# Designing an antibody against the RNA-binding protein KhpA

The surface of bacterial KhpA covered by this antibody Fv takes in two helical stretches, the short loop between them and a neighboring strand. It mixes hydrophobic side chains with charged ones, most of them positive. Every structure and binding outcome here is a computer prediction, and none has been measured in an experiment.

Target sequence: MKTALSYIISSLVDSPDKVSITEEGDGELITFKVTVGKDDMGKVIGKNGKVIRAIRNVLKIPAIKQNKKINIVLEESQS

Starting antibody: VH: QVQLVQSEAEVKKPGSSVKVSCKASGGTFSNYAFSWVRQAPGQGLEWMGGIDLKLPVKNYAQKFQGRVTITADKSTSTAYMELSSLRSEDTAVYYCARSLSEDDRYSTGNLAYWGQGTLVTVSS VL: DIQMTQSPSSLSASVGDRVTITCRASQSISSDLNWYQQKPGKAPKLLIYAASSLFSGVPSRFSGSGSGTDFTLTISSLQPEDFATYYCQQAEDVYPTFGQGTKVEIK

Computed backbone of the complex, before any changes:
């Protein structure tokens, strides 16, 4: 799941070197903390949040197969 | 009925931090976005950052990067803004504001309901 | 950053006058523009969202128009309670920005 998320985010952004993904949580819930550069926030969120929601929907399939729930939190990278 | 009730005014010394709270009522807390906007005396409005609880997403104005932290506690329906390394120019009224009702756009920019404001005074 | 420039910075008008305030964006913001009213010592209030949509409870004498870069707030018949500062604000990107404000004074 983390590798797929990293691939998707890196393909959407202009500054893939500013992308960071950390995985937190235990048991059945996994939280991915995603950071991207300031100028890439809009690309990952998309109009009316449609891009970030689509990313979550794509990851739900492997999460269900692994009997996991996922949470994706998007934050701007701090320089 | 939507209400945002903010914490009381504070007096702070340079170099310290302040954490302002914003307790929300009306609607389901986790369906909304919350923004923080400040206003220095005699000055205009300045967006500091926000949290969209529905997406979720956090974002900050570049000016406040590294000094501001925005969080929320769903169990108390309360949003928080913490500003560190305070200086005299951080003296301002700090407002929280909540999104309209549904997320149609980047909802941290849709500031439909406002708290009463919290005066933070930074003086030596 | 999308810069928002309001005109005029201040104005004086009589009760009953038609008042027009303009706001210009440094780049196209489509119709993603909001207008706020702020009275001294009070929090701002949303008047208009999406350039022309009247927020709930706002008197019909307030109207907004425009798209792209040029926007207008109109008060069709100024009332004593309309003495305030008015702000435009873009919501096109994830970093909202405000105009510098327009102070409306009643003669």
């Amino acid at each position: 799941m983390k590798t797929a998320l990293s691939y998707i985010i890196s393909s959407l952004v202009d500054s893939p070197d500013k992308v960071s993904i950390t995985e937190e949580g235990d048991g059945e819930l996994i939280t991915f903390k995603v950071t991207v550069g300031k100028d890439d926030m809009g690309k990952v969120i998309g109009k009316n949040g449609k891009v970030i929601r689509a990313i979550r929907n794509v990851l739900k399939i492997p999460a269900i197969k692994q009997n996991k729930k996922i949470n994706i939190v998007l934050e701007e990278s701090q320089s | 009925q939507v209400q945002l009730v903010q914490s009381e005014a504070e007096v702070k010394k340079p170099g310290s931090s302040v954490k302002v709270s914003c307790k929300a009522s009306g609607g389901t807390f986790s369906n909304y976005a919350f923004s923080w906007v400040r206003q220095a005396p005699g000055q205009g409005l300045e967006w500091m950052g926000g949290i969209d609880l529905k997406l979720p997403v956090k974002n900050y104005a570049q000016k406040f990067q590294g000094r501001v932290t925005i969080t929320a506690d769903k169990s108390t329906s309360t949003a928080y803004m913490e500003l560190s390394s305070l200086r005299s120019e951080d003296t301002a009224v700090y407002y929280c504001a909540r999104s309209l009702s549904e997320d149609d756009r980047y909802s941290t920019g849709n500031l439909a309901y406002w708290g009463q404001g919290t005066l933070v005074t930074v003086s030596s | 950053d999308i810069q928002m420039t309001q005109s005029p910075s201040s104005l004086s008008a009589s009760v009953g006058d038609r008042v027009t305030i303009t706001c210009r964006a440094s780049q196209s913001i489509s119709s993603d523009l909001n207008w706020y009213q702020q009275k001294p010592g009070k929090a701002p209030k949303l008047l208009i969202y999406a350039a022309s949509s009247l927020f709930s409870g706002v008197p019909s004498r307030f109207s907004g128009s425009g798209s792209g870069t040029d926007f207008t707030l109109t008060i069709s018949s100024l009332q004593p309670e309309d003495f305030a500062t008015y702000y435009c604000q873009q919501a096109e990107d994830v970093y909202p920005t405000f105009g510098q404000g327009t102070k409306v004074e009643i003669k």

The helices contribute Lys38, Met41, Gly42, Ile45, Ile52, Arg53 and Arg56. The loop holds Lys47, Asn48 and Gly49, and the strand runs from Asn71 to Glu76, with Gln78 just beyond.

Antibody residues are labeled HC (heavy chain) or LC (light chain) and numbered sequentially along each chain; unlabeled residues belong to KhpA. Each mutant is built on and compared with the parent, the best design so far. The starting antibody has no reliably modeled binding position.

1. HC P56L + HC Y106F + LC E92Y is predicted to stabilize the complex greatly, and becomes the parent. The antibody now settles into a defined position. HC Leu56, in CDR-H2, lies against Asn71 and Val73 and forms a backbone-to-backbone hydrogen bond with Leu74. HC Phe106, in CDR-H3, rests on Ile45 and bonds to the Asn48 backbone, while LC Tyr92 only grazes Lys47. Replacing proline frees a backbone NH and may help CDR-H2 pair with the strand, though the three mutations share the credit.

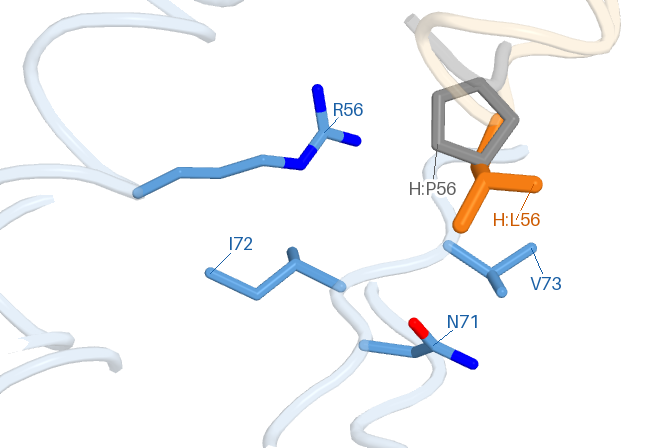
HC P56L beside Arg56, Asn71, Ile72 and Val73, with the old side chain in gray, the new one in orange and target residues in blue. Only one of the repeated predictions is pictured each time, with dashes for its possible hydrogen bonds; the text follows the consensus of the predictions, so the two can differ.

2. With HC D104E + HC R105K, predicted binding is stronger, and both mutations are carried forward. HC Glu104 leans on Arg53 and hydrogen-bonds to it through its backbone, as the aspartate did, although the aspartate's salt bridge is absent from this model. HC Lys105 takes the arginine's place against Asn48. Both swaps preserve charge, and the contacts do not explain the gain.

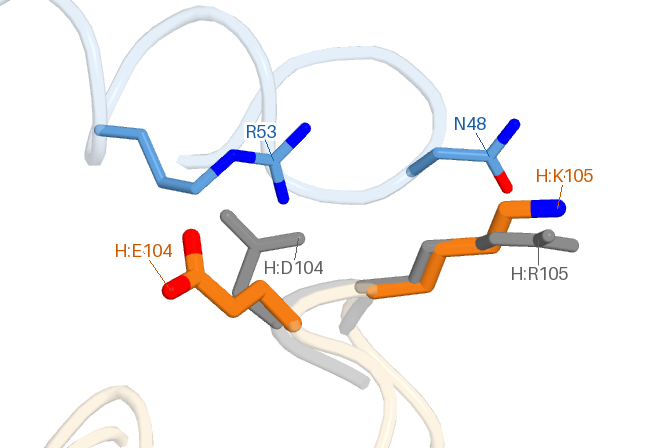
HC D104E and HC R105K with Asn48 and Arg53.

3. HC L55F + LC D32G + LC V94I is expected to hurt badly, so the parent stays. HC Leu55 sat against Ile52 and Arg53; phenylalanine keeps Ile52 but trades Arg53 for Gly49. LC Gly32 has no side chain to replace the aspartate's salt bridge with Lys47, and LC Ile94 touches Met41 and Ile45 but loses Gly42. CDR-H3 also loosens its hold on Arg53 and Asn48. The missing charge pair and the bulkier side chains are all plausible causes.

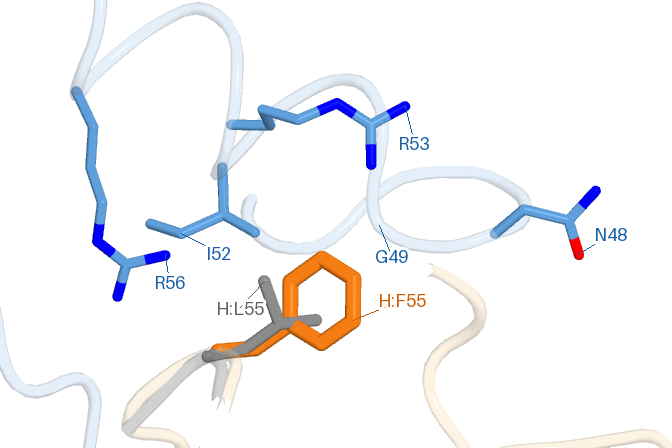
HC L55F among Asn48, Gly49, Ile52, Arg53 and Arg56.

4. HC N59V + HC T108V + LC S30D is predicted to stabilize the complex, making this the new parent. HC Val59 brushes Met41 and Glu76, as the asparagine did, and now Ile45 too. Neither HC 108 nor LC 30 holds a steady target contact before or after. Nearby, HC Phe106 adds packing against Asn48, and this model shows HC Glu104 in a salt bridge with Arg53. The benefit may be indirect, perhaps through loop shape or a more negative charge facing a positive surface.

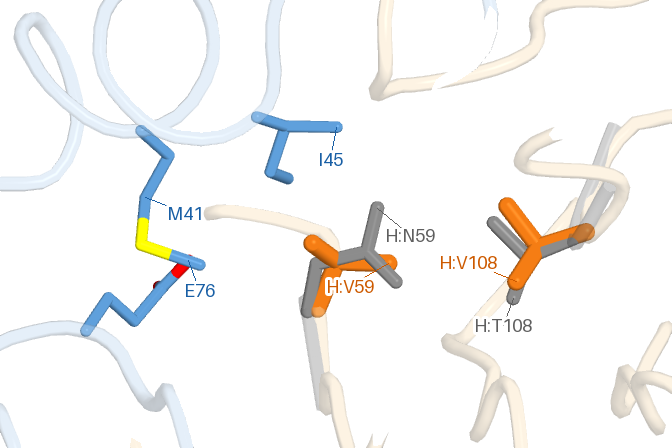
HC N59V and HC T108V, shown with Met41, Ile45 and Glu76.

5. LC F55H + LC D93S leaves predicted binding about the same, and the parent is kept. Neither position, in CDR-L2 and CDR-L3 respectively, has a lasting contact with KhpA in either design, which probably explains why such different side chains are tolerated.

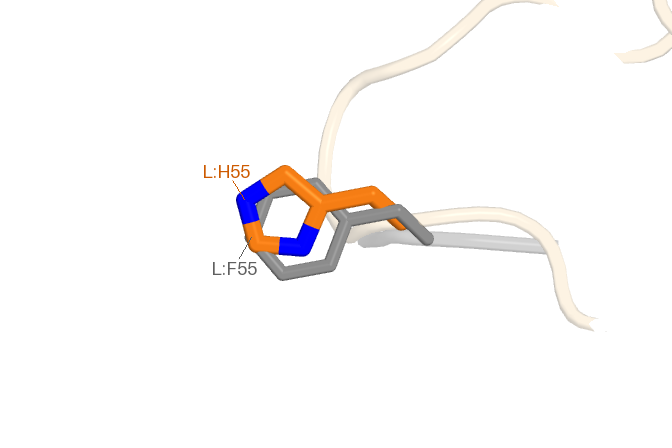
LC F55H, with no target residue near enough to be drawn.

6. HC L55F + HC L56P + HC K58P is predicted to destabilize the complex severely and is set aside. The antibody no longer finds a dependable position. In the parent, HC Leu55 sits on the helix, HC Leu56 and HC Lys58 both hydrogen-bond backbone to backbone with Leu74, and the lysine lies along Glu75. Proline restricts the backbone and has no NH to donate, so two of them could well break this pairing, with the phenylalanine a possible further burden.

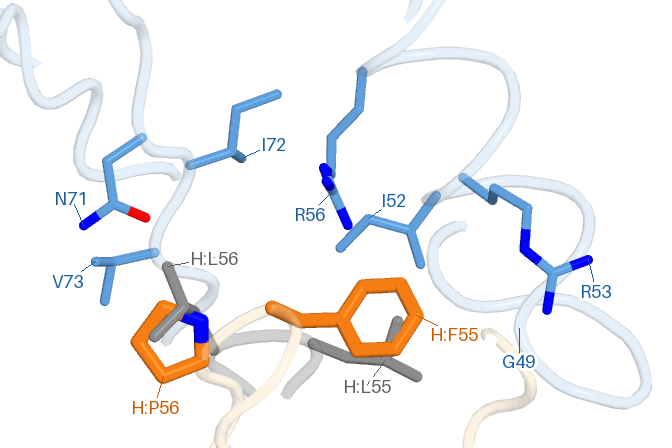
HC L55F and HC L56P near Ile52, Arg53, Arg56, Asn71 and Val73.

7. For HC K58L + HC E104P + HC F106Y, predicted binding is much weaker, and the parent stands. HC Leu58 preserves the lysine's contacts with Leu74 and Glu75. HC Pro104, however, still touches Arg53 but loses the salt bridge and backbone hydrogen bond, and HC Tyr106 comes away from the target altogether. A new salt bridge from LC Asp1 to Lys38 does not make up for it. The damage appears to center on CDR-H3.

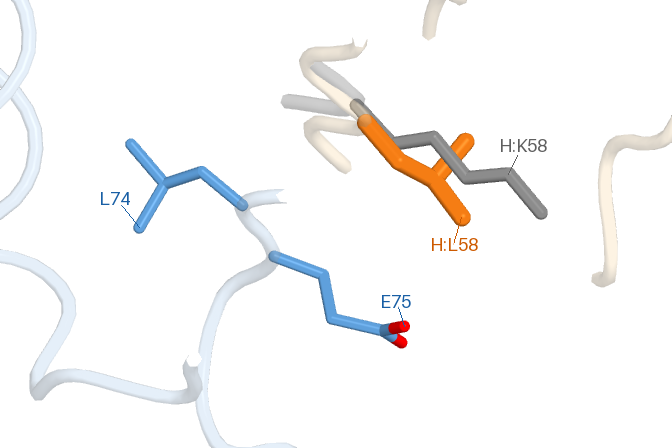
HC K58L next to Leu74 and Glu75.

8. HC L56E + HC K58R + LC Y92R is expected to hurt and is not adopted. The heavy chain looks comfortable: HC Glu56 hydrogen-bonds to Asn71 while keeping Val73 and Leu74, and HC Arg58 adds a salt bridge with Glu75. But where LC Tyr92 lay against Lys47, arginine brings a like charge close, and the salt bridge from LC Asp32 to Lys47 disappears. Repulsion there may outweigh the new polar contacts.

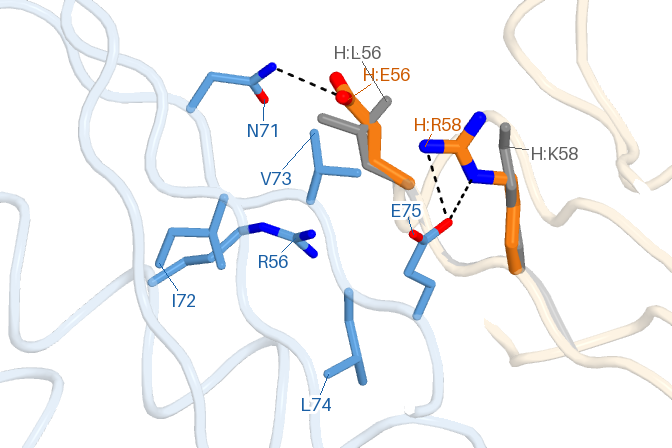
HC L56E and HC K58R along Asn71, Val73, Leu74 and Glu75.

9. Predicted binding drops sharply with HC L55V + HC E104S, so neither is kept. Both positions retain their backbone hydrogen bonds, to Arg56 and Arg53 respectively. Yet the shorter HC Val55 no longer reaches Ile52 or Arg53, and HC Ser104 touches Arg53 without a charge to pair with it. This suggests that backbone bonds alone are not enough on this helix.

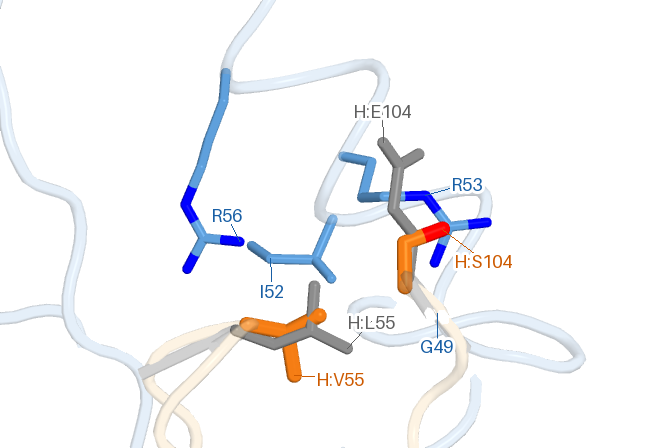
HC L55V and HC E104S facing Gly49, Ile52, Arg53 and Arg56.

10. HC L56R + HC V57L + LC Y92F is predicted to destabilize the complex strongly, leaving the parent in place. HC Arg56 gains hydrogen bonds, including one to Asn71, but gives up the leucine's packing on Asn71 and Val73 and puts its charge near the target's own Arg56. HC Leu55 also slips off Ile52. HC Leu57 still meets Ile45 and Leu74, and LC Phe92 still meets Lys47, so the new arginine is the likeliest cause.

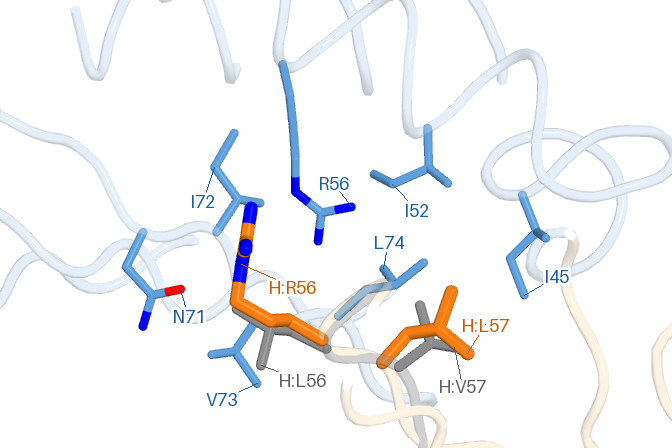
HC L56R and HC V57L with Ile45, Arg56, Asn71, Val73 and Leu74.

11. HC L55Y + HC F106Y + LC V94I gives far weaker predicted binding and is dropped. The contacts explain little of this. HC Tyr55 keeps the leucine's partners and adds a hydrogen bond to Arg53, while HC Tyr106 this time holds on to Ile45 and Asn48. The visible losses are small: LC Ile94 exchanges Gly42 for Met41, and LC Tyr92 leaves Lys47. All three side chains grow, so crowding is a possibility.

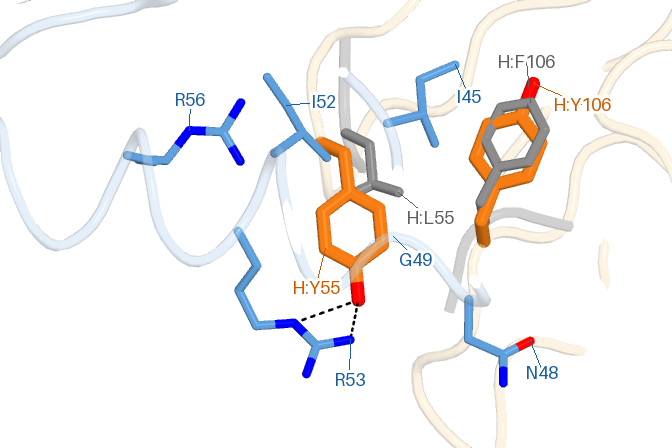
HC L55Y and HC F106Y around Ile45, Asn48, Ile52, Arg53 and Arg56.

12. HC L56G + HC V57Y is expected to hurt considerably, and the parent is unchanged. HC Gly56 maintains the backbone bond to Leu74 but has nothing to lay against Asn71 and Val73. HC Tyr57 contacts Ile45 and Leu74 as the valine did, though with far more bulk. CDR-H3 shifts too: HC Glu104 loses its packing and backbone bond to Arg53, and HC Lys105 comes near the like-charged Lys47. A poor fit in one loop seems able to unsettle another.

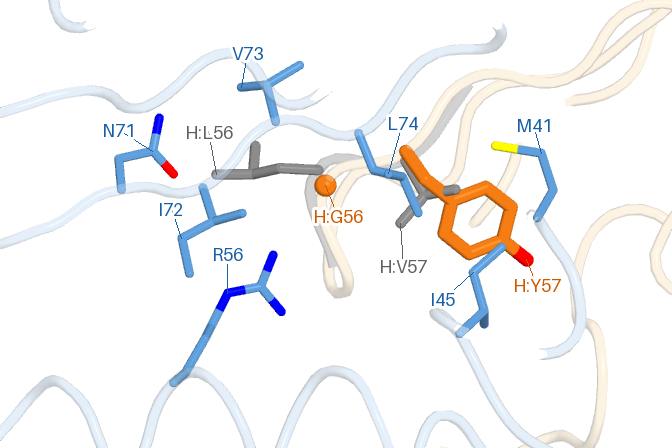
HC L56G and HC V57Y beside Ile45, Asn71, Val73 and Leu74.

13. With HC L55S + HC L56Y, the complex is predicted to be much less stable, so the parent remains. Small, polar HC Ser55 keeps only the backbone bond to Arg56, abandoning Ile52 and Arg53. HC Tyr56 still pairs with Leu74, but its side chain lies on Arg56 and Asn71 instead of Asn71 and Val73. Each mutation removes a contact with a hydrophobic side chain, which probably accounts for the loss.

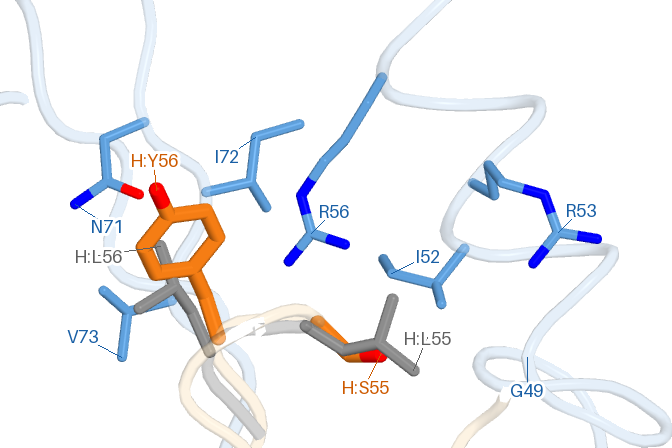
HC L55S and HC L56Y amid Ile52, Arg53, Arg56, Asn71 and Val73.

14. HC L55F + LC Y95W weakens predicted binding markedly and is not retained. HC Phe55 keeps the leucine's contacts and adds Gly49, but HC Glu104 stops packing on Arg53, as if the ring were crowding it. In CDR-L3, LC Trp95 preserves the tyrosine's packing on Lys38 and Met41 and its hydrogen bond to Glu76, yet loses the bond to the Lys38 backbone. New heavy-chain contacts with Glu75 and Gln78 do not compensate.

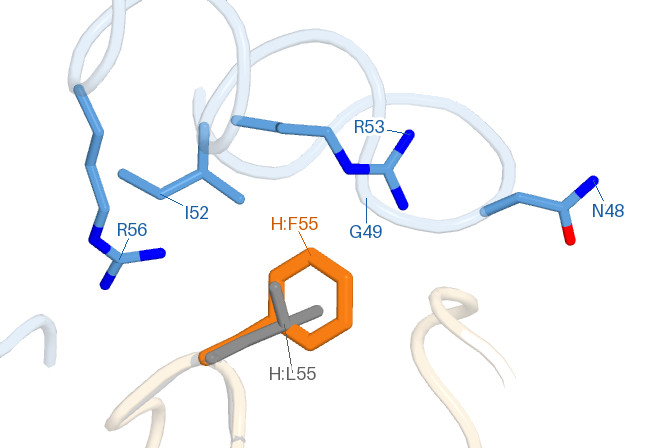
HC L55F, shown with Asn48, Gly49, Ile52, Arg53 and Arg56.

15. HC L56K + HC E104Y + LC Y95F is expected to hurt a great deal, and the parent holds. HC Lys56 hydrogen-bonds to Asn71 but leaves Val73, and HC Tyr104 loses all the glutamate's contacts with Arg53. LC Phe95 still rests on Lys38 and Met41, but without a hydroxyl it bonds to neither the Lys38 backbone nor Glu76. With losses at three sites, the blame cannot be divided.

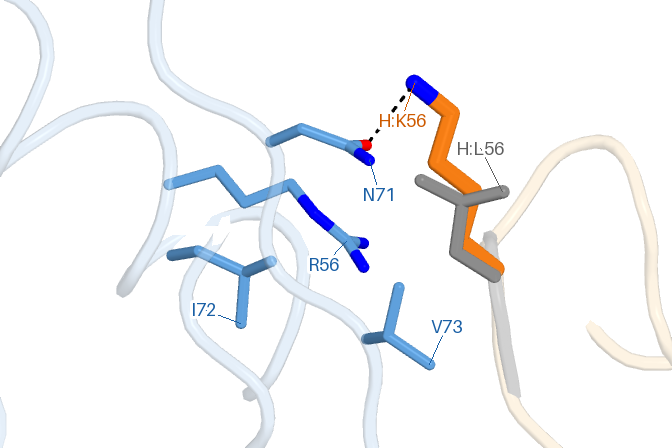
HC L56K near Arg56, Asn71, Ile72 and Val73.

16. Predicted binding is far weaker for HC L55V + HC F106W + LC D32Y, which is discarded. HC Val55 reaches Arg53 but again misses Ile52. HC Trp106 covers Ile45 and Asn48 without the backbone bond to Asn48, and HC Glu104 loses its packing and backbone bond to Arg53. LC Tyr32 merely lies against Lys47, where aspartate made a salt bridge. Larger rings appear to be a poor exchange for these polar contacts.

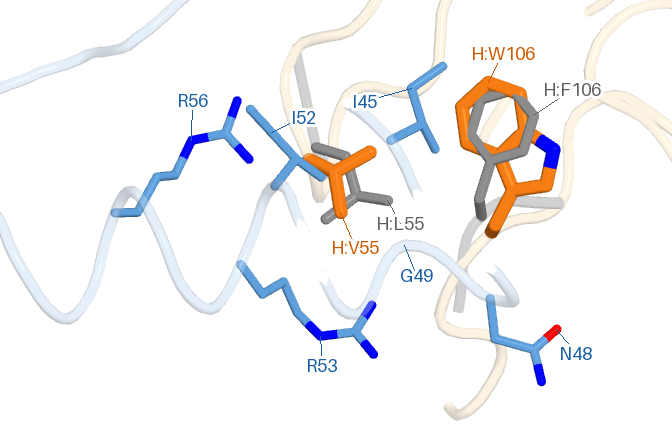
HC L55V and HC F106W with Ile45, Asn48, Ile52, Arg53 and Arg56.

17. LC V94L + LC Y95W is predicted to destabilize the complex, and the parent is kept. LC Leu94 stays on Ile45 but moves from Gly42 to Met41, and LC Trp95 again lacks the bond to the Lys38 backbone. Although the heavy chain is unaltered, HC Leu55 loses Ile52, HC Gln62 loses Lys38 and HC Phe106 loses its backbone bond to Asn48. Extra bulk in CDR-L3 may nudge the whole antibody out of place.

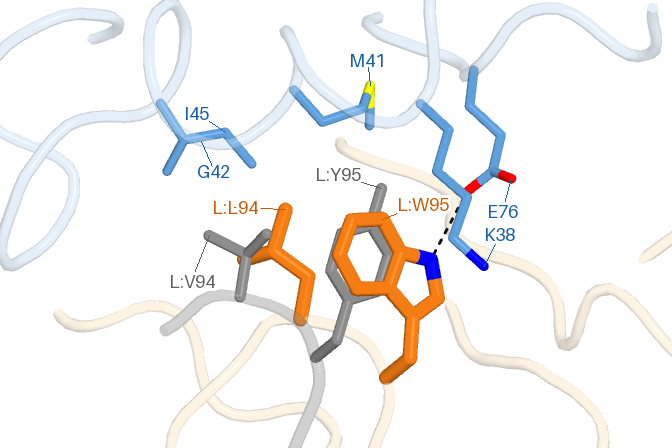
LC V94L and LC Y95W against Lys38, Met41, Gly42, Ile45 and Glu76.

The best design overall is mutant 4, which carries HC P56L + HC N59V + HC D104E + HC R105K + HC Y106F + HC T108V + LC S30D + LC E92Y. Its predicted binding is far stronger than that of the starting antibody, and its interface is modeled with confidence.

Final antibody: VH: QVQLVQSEAEVKKPGSSVKVSCKASGGTFSNYAFSWVRQAPGQGLEWMGGIDLKLLVKVYAQKFQGRVTITADKSTSTAYMELSSLRSEDTAVYYCARSLSEDEKFSVGNLAYWGQGTLVTVSS VL: DIQMTQSPSSLSASVGDRVTITCRASQSIDSDLNWYQQKPGKAPKLLIYAASSLFSGVPSRFSGSGSGTDFTLTISSLQPEDFATYYCQQAYDVYPTFGQGTKVEIK

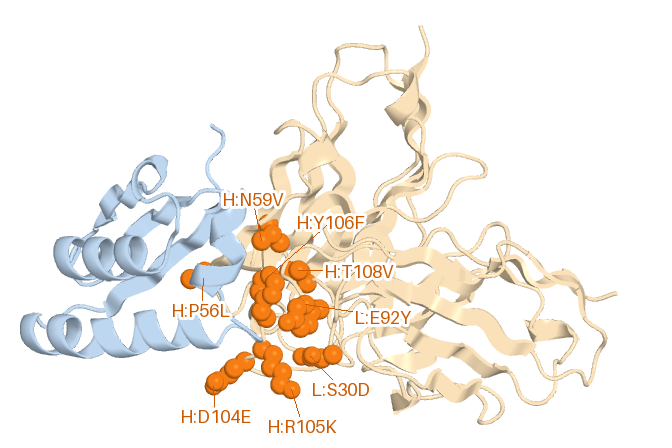
The whole final complex, with KhpA in pale blue, the antibody in pale orange and the side chains that differ from the start as orange spheres.

So what does KhpA want from a binder? Mutations always came in groups, so preferences at single positions are inferences. Above all, the predictions favor a CDR-H2 whose backbone pairs with Leu74 through HC 56 and HC 58, lined with medium-sized aliphatic side chains: HC Leu55 on Ile52 and Arg53, HC Leu56 on Asn71 and Val73, and HC Val57 on Ile45 and Leu74. Every mutant that replaces either leucine has weaker predicted binding, whether the substitute is smaller, larger or charged.

Around that core, the predictions favor acids facing the target's positive charges, with HC Glu104 at Arg53 and LC Asp32 at Lys47. They also favor HC Phe106 over Ile45 and Asn48, a compact LC Val94 against Gly42, and LC Tyr95, whose hydroxyl can bond to both Glu76 and the Lys38 backbone. HC Lys105 on Asn48, LC Tyr92 on Lys47 and HC Gln62 on Lys38 complete the rim.

The changes to avoid, by these predictions, are prolines in the strand-pairing segment, new positive charges beside Lys47 or Arg56, removal of the paired acids, and extra bulk at HC 55, HC 106, LC 94 or LC 95. On this surface, an added hydrogen bond or salt bridge is not expected to rescue a design that disturbs the fit elsewhere.